Client: Which surface of the target does this minibinder cover?

Consultant: It covers an exposed strand and the neighboring helix of acylphosphatase from Hydrogenothermaceae. All structures and binding changes here are computed predictions, not laboratory measurements.

Client: The target sequence is: MQLHIIFAGRVQGVGFRKFVKKVANQMNVRGFVRNLPDGTVEVLAEADEETLKNFFQAIENGPPLASVNGIRYEFLEKEGGFDEFKIEY

The 72-residue starting binder is: MVTLELVTAGGRTFYEIRDSYPGSRAHWVIRTPSKAAAQRIFDRLSRNEVAPDADDIALEEMEADAARRRRQ

Predicted starting complex, target first:
């Protein structure tokens, strides 16, 4: 299963991507995180549903310097495609 | 189900609107210091309409406001 998330607010330039990758590695979540040109951060996470729910809760507020003002997230019944968690550009 | 709560976190107080409807649809968390904006967002989400850009509207308003503060 996959979880697609868009974070908005003060989310770029605050260590957000490094924070997400750290949590993903701790929880064995696969996928990617990247900055988008509109100032948001995109995360695509792949794991079982329970892990993805816990992962979302762990990253929902971002690192200390971040200010997350909006989140759009969606669970997807999609599988495969990732063997690690990467920061993408 | 949509909730609207006044939250204090990290020394800041803001309104949090959270969409917790079950299923595979997209879900939203929106945080704003503006009660008026929070009420508008809550009302739109609570009507259980497939609003085409509810997240985009909230995100655009928050991003535009932040950009204006940064630009002077």
């Amino acid at each position: 299963m996959q979880l697609h998330i868009i974070f908005a607010g003060r989310v770029q330039g605050v260590g957000f991507r490094k924070f997400v990758k750290k949590v993903a590695n701790q929880m064995n979540v696969r996928g990617f995180v990247r900055n988008l040109p509109d100032g948001t951060v995109e995360v695509l996470a792949e794991a079982d549903e329970e892990t993805l729910k816990n992962f979302f809760q762990a990253i929902e507020n971002g690192p200390p310097l971040a200010s997350v003002n909006g989140i759009r997230y969606e669970f997807l019944e999609k599988e495969g495609g990732f063997d690690e968690f990467k920061i993408e550009y | 189900m949509v909730t609207l709560e006044l939250v204090t976190a990290g020394g800041r107080t803001f309104y949090e609107i959270r969409d917790s409807y079950p299923g595979s649809r997209a879900h939203w968390v929106i945080r704003t210091p503006s009660k008026a904006a929070a009420q508008r967002i809550f009302d739109r989400l609570s009507r259980n309409e497939v609003a085409p850009d509810a997240d985009d509207i909230a995100l655009e308003e928050m991003e535009a406001d932040a950009a204006r503060r940064r630009r002077q």

How do they meet?

Consultant: The binder's third strand pairs with the target's strand, with backbone hydrogen bonds joining binder His27, Val29 and Arg31 to target Tyr73, Ile71 and Asn69, respectively. Mutations are always in the binder, and each variant is compared with the working design, the best so far.

Client: What happens with valine in place of Arg18?

Consultant: It is predicted to bind far more weakly. Arg18, on the second strand, forms a salt bridge with target Glu60, and with valine the binder has no reliable placement. Losing a positive charge near that acid may be responsible, especially with binder Glu16 close by. Arginine stays.

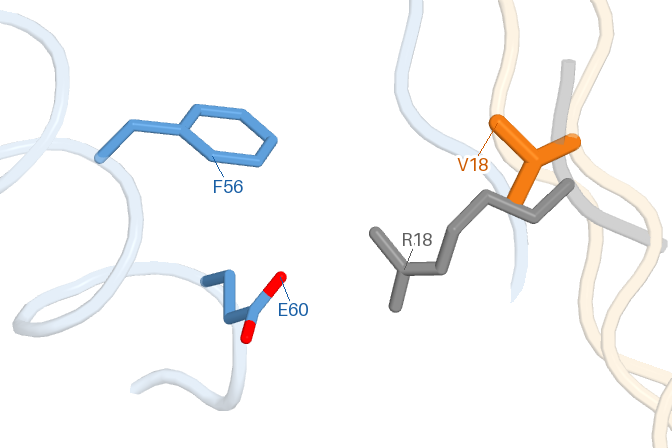
Valine (orange) in place of Arg18 (gray), with target Phe56 and Glu60 in blue. Dashes in these pictures mark polar contacts in a single prediction; some don't hold up in repeat predictions, and the text doesn't count them.

Client: And lysine in place of both Arg25 and Glu63?

Consultant: Predicted binding is essentially unchanged. In a loop, Lys25 rests against target Glu74, which arginine only grazes. On the second helix, Lys63 trades a faint contact with target Ala8 for a salt bridge to target Asp38. Other contacts come and go, and neither mutation is kept.

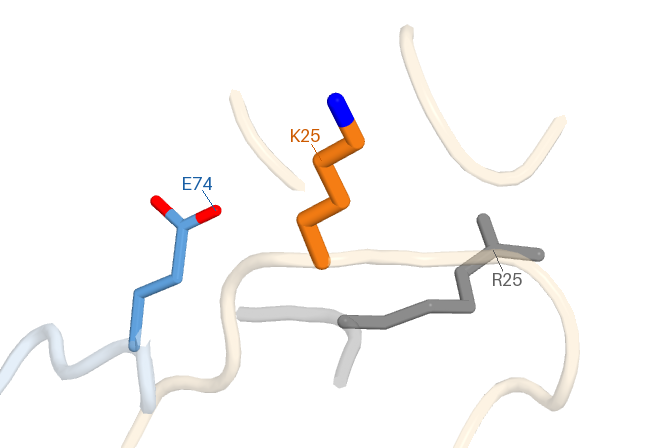
Lysine in place of Arg25, with target Glu74.

Client: What about asparagine in place of Glu63?

Consultant: The variant is expected to bind about as tightly. Glutamate just brushes target Ala8 and asparagine makes no lasting contact, so this position seems to contribute little. Glu63 remains.

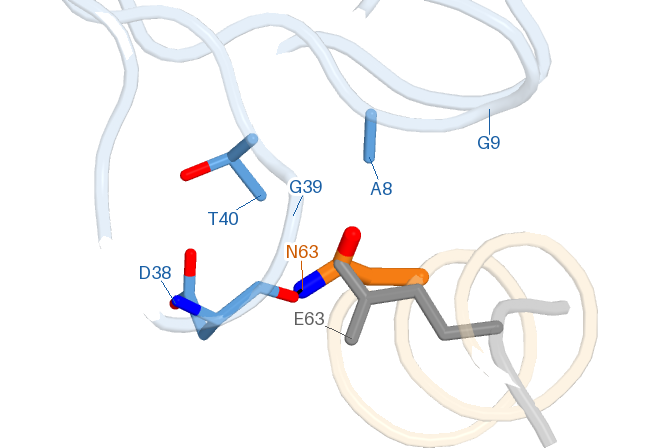
Asparagine in place of Glu63, with target Ala8, Gly9, Asp38, Gly39 and Thr40.

Client: Suppose there is isoleucine in place of Val29 and leucine in place of Asp55?

Consultant: That variant is predicted to bind more tightly and becomes the working design. Valine packs against target Ile71, while the larger isoleucine also reaches target Phe56 and Tyr73 and keeps the backbone bond. On the second helix, Asp55 skims target Arg72, whereas leucine lies against target Gly70. Both add nonpolar contact, a plausible benefit, but their contributions cannot be separated.

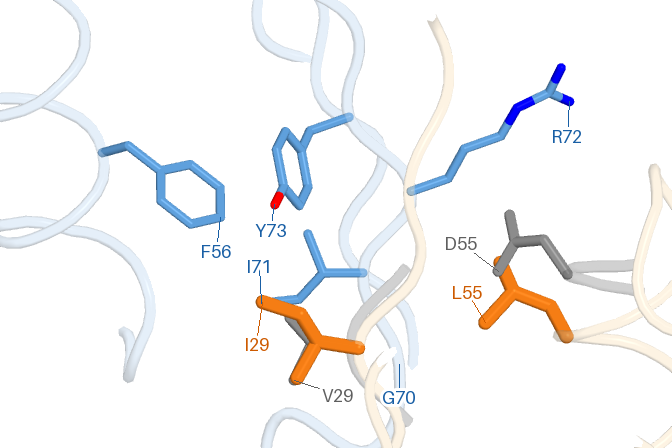
Isoleucine in place of Val29 and leucine in place of Asp55, with target Phe56, Gly70, Ile71, Arg72 and Tyr73.

Client: How does alanine in place of Ile29 fare?

Consultant: It is predicted to bind more weakly. The backbone bond survives, but packing against target Phe56, Ile71 and Tyr73 disappears. A methyl group is probably too small to cover this hydrophobic patch, so isoleucine stays.

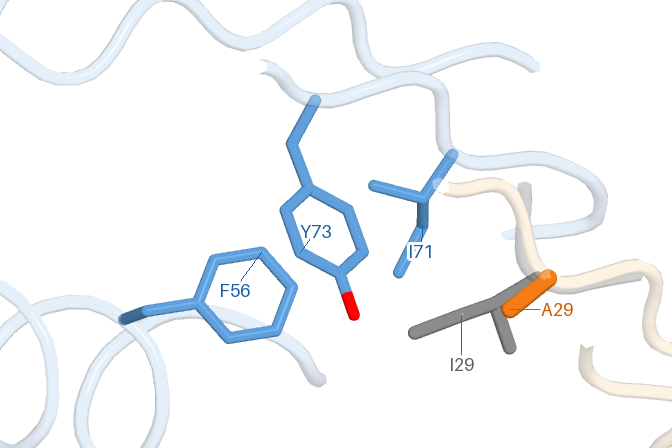
Alanine in place of Ile29, with target Phe56, Ile71 and Tyr73.

Client: And glutamine in place of Ile30?

Consultant: Weaker binding is predicted, and the mutation is dropped. Isoleucine hardly meets target Asn69 and Gly70. Glutamine gains a hydrogen bond to the backbone of that asparagine, but binder Arg31 loses one of its bonds to the same residue. Branched isoleucine favors strands and may hold this one in shape better.

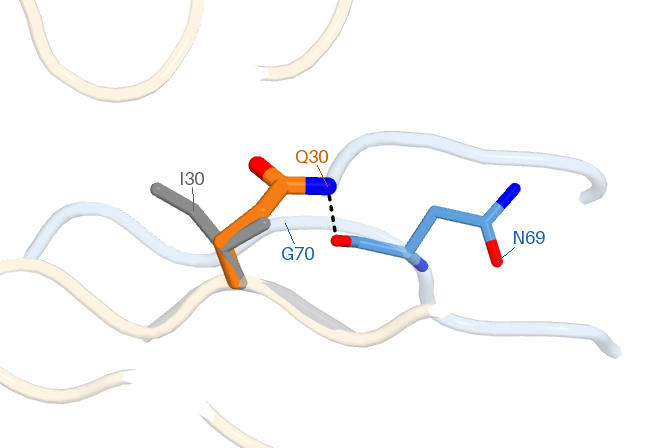
Glutamine in place of Ile30, with target Asn69 and Gly70.

Client: What of lysine in place of Arg12, with glutamine in place of Arg25?

Consultant: Modelled binding holds level. On the second strand, Arg12 sits near the like-charged target Arg10, while lysine has no settled contact. Gln25 leans on target Glu74, as arginine does in the working design. Easing the possible repulsion brings no evident benefit, and neither mutation carries forward.

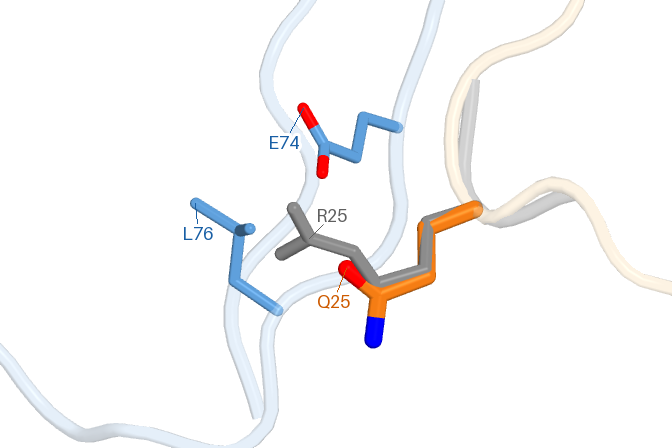
Glutamine in place of Arg25, with target Glu74 and Leu76.

Client: Methionine in place of Arg25?

Consultant: No real change in binding is predicted. Methionine also lies against target Glu74, suggesting that this contact needs no positive charge. Arg25 is retained.

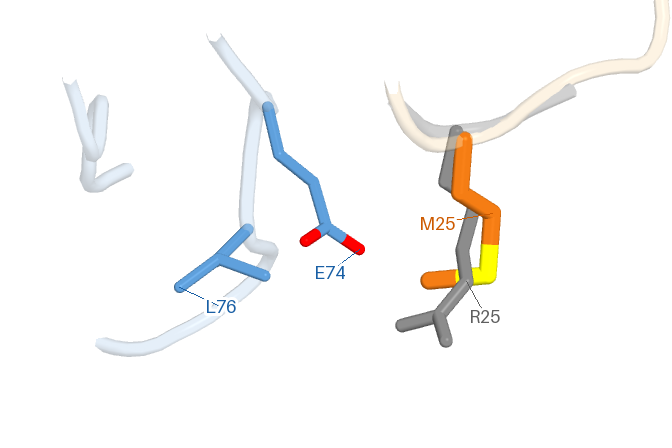
Methionine in place of Arg25, with target Glu74 and Leu76.

Client: What does methionine in place of Arg31 do?

Consultant: It leaves predicted binding much the same and is not adopted. Arginine's salt bridge to target Glu60 and hydrogen bond to target Asn61 give way to packing against target Val68 and Ile71. The backbone pairing with target Asn69 persists and may matter more than the side chain.

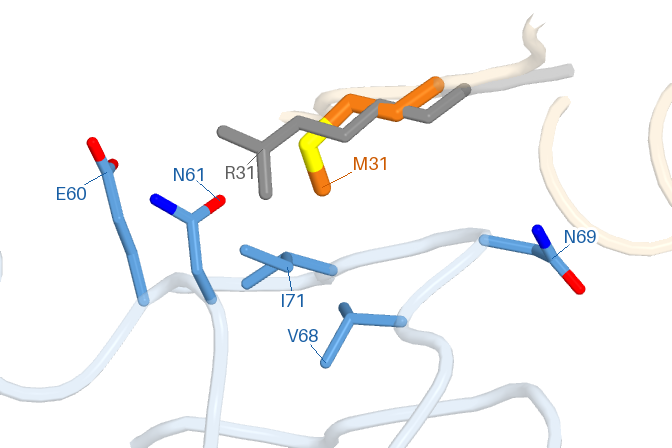
Methionine in place of Arg31, with target Glu60, Asn61, Val68, Asn69 and Ile71.

Client: And aspartate in place of Arg25?

Consultant: Computed binding is about level. Aspartate still touches target Glu74, although both are negative. Perhaps water screens the charges at this loop, which would fit its tolerance of such different side chains. The working design stands.

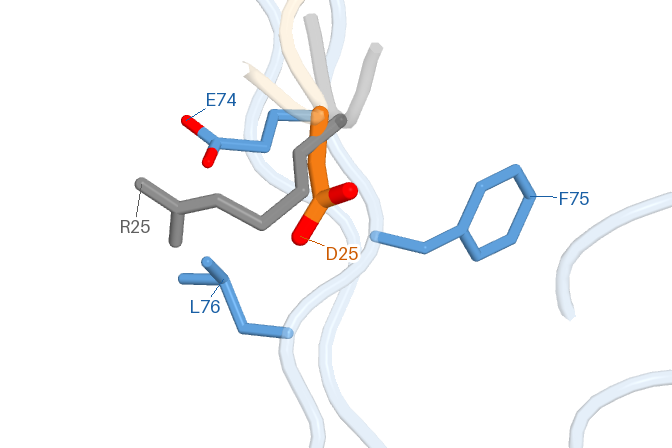
Aspartate in place of Arg25, with target Glu74, Phe75 and Leu76.

Client: How about glutamate in place of Asp43?

Consultant: The two are predicted to bind alike. This first-helix position has no stable target contact with either residue, and the charge is conserved. Asp43 stays.

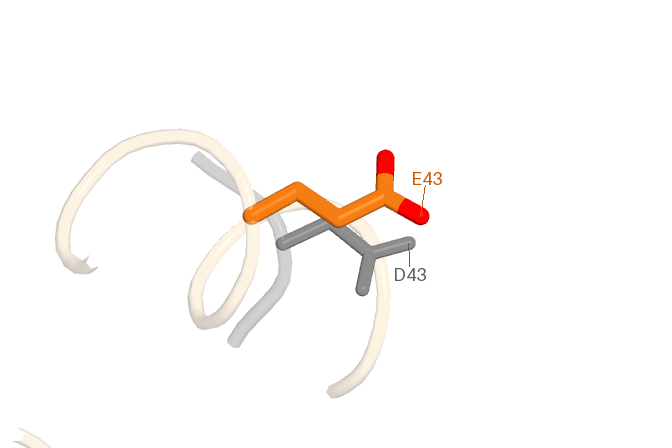
Glutamate in place of Asp43, with no target residue near enough to show.

Client: And alanine in place of Asp19?

Consultant: This variant is predicted to bind far more tightly and becomes the working design. Neither residue, on the second strand, holds a contact with the target. Elsewhere, binder Ala26 settles against target Arg72 and binder Arg31 loses a hydrogen bond to target Asn69, which hardly explains so large a gain. Aspartate is poorly suited to strands, so removing it might steady the binder's fold.

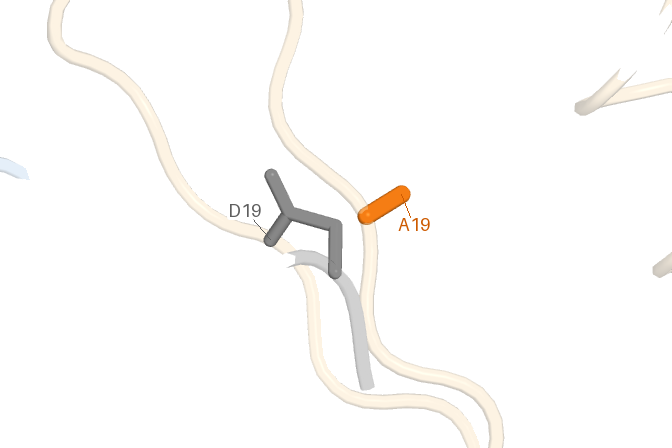
Alanine in place of Asp19, with no target residue near enough to show.

Client: What happens with isoleucine in place of Arg31?

Consultant: Expected binding scarcely moves. The links to target Glu60 and Asn61 vanish while the backbone pairing with target Asn69 remains. As with methionine, arginine's side chain appears dispensable, though it stays in the working design.

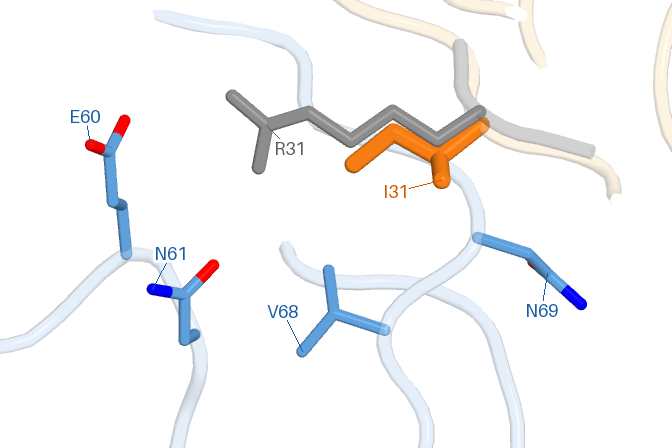
Isoleucine in place of Arg31, with target Glu60, Asn61, Val68 and Asn69.

Client: Arginine in place of Leu59?

Consultant: Tighter binding is predicted, and the mutation is carried forward. Leucine, on the second helix, only grazes target Ala8, and arginine has no persistent target partner, so contacts do not explain the gain. A charged residue may simply suit a partly exposed position better.

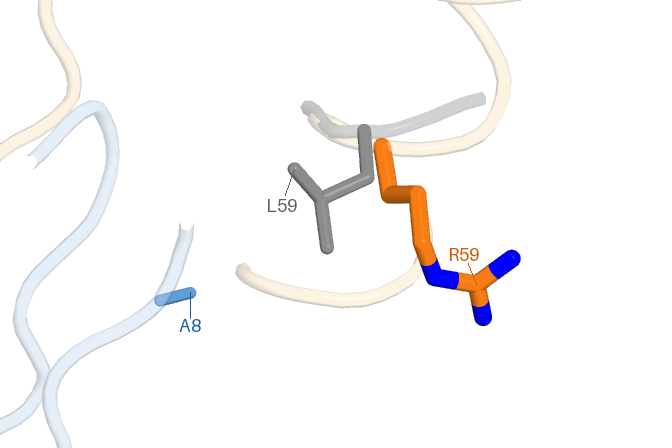
Arginine in place of Leu59, with target Ala8.

Client: What about glutamine in place of His27, with aspartate in place of Met62?

Consultant: The variant is predicted to bind more weakly and is set aside. Glutamine preserves histidine's backbone bond and packing with target Tyr73. On the second helix, the short, charged aspartate loses methionine's contact with target Asn69. That loss is a plausible cause, but neither mutation is seen alone.

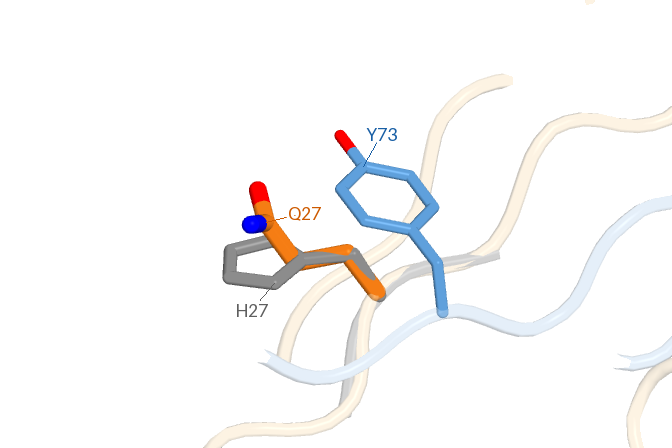
Glutamine in place of His27, with target Tyr73.

Client: And glutamine in place of Ile30, in the present working design?

Consultant: Here it is predicted to bind far more weakly, so Ile30 stays. Glutamine again replaces a glancing contact with a hydrogen bond to the backbone of target Asn69, but now binder Ile29 loses its packing against target Phe56 and Ile71. This suggests that Ile30 helps position the strand.

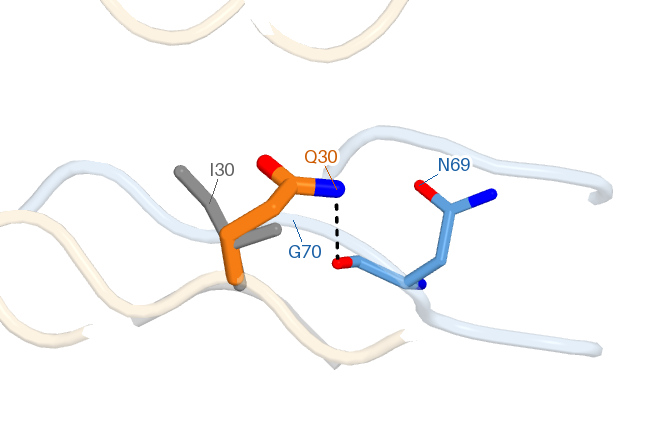
Glutamine in place of Ile30, with target Asn69 and Gly70.

Client: Which design ranks highest overall?

Consultant: The one carrying Ala19, Ile29, Leu55 and Arg59. It has a confidently modelled interface and is predicted to bind far more tightly than the start.

Its sequence is: MVTLELVTAGGRTFYEIRASYPGSRAHWIIRTPSKAAAQRIFDRLSRNEVAPDALDIAREEMEADAARRRRQ

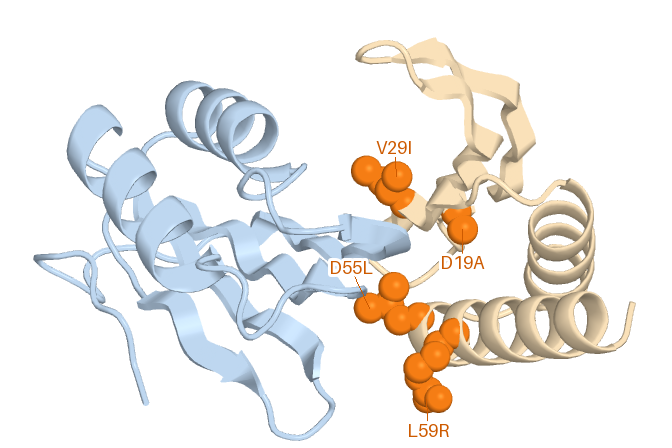
The final complex, with the target pale blue, the binder pale orange and side chains that differ from the start as orange spheres.

Client: So what does this target want from a binder?

Consultant: The predictions favor a strand whose positions 27, 29 and 31 pair with the backbone of target Tyr73, Ile71 and Asn69. Position 29 does best with a sizable hydrophobic side chain that covers target Phe56, Ile71 and Tyr73, with isoleucine beside it at 30. Around that core, binder Ala26 and Trp28 meet target Arg72, Leu55 covers target Ile6 and Gly70 through Arg72, and Met62 rests on target Asn69.

Away from direct contact, the predictions prefer alanine to aspartate at binder position 19 and arginine to leucine at 59. Positions 25 and 31 tolerate varied side chains. The choices to avoid are valine at 18, alanine at 29, glutamine at 30 despite its hydrogen bond, and glutamine at 27 combined with aspartate at 62.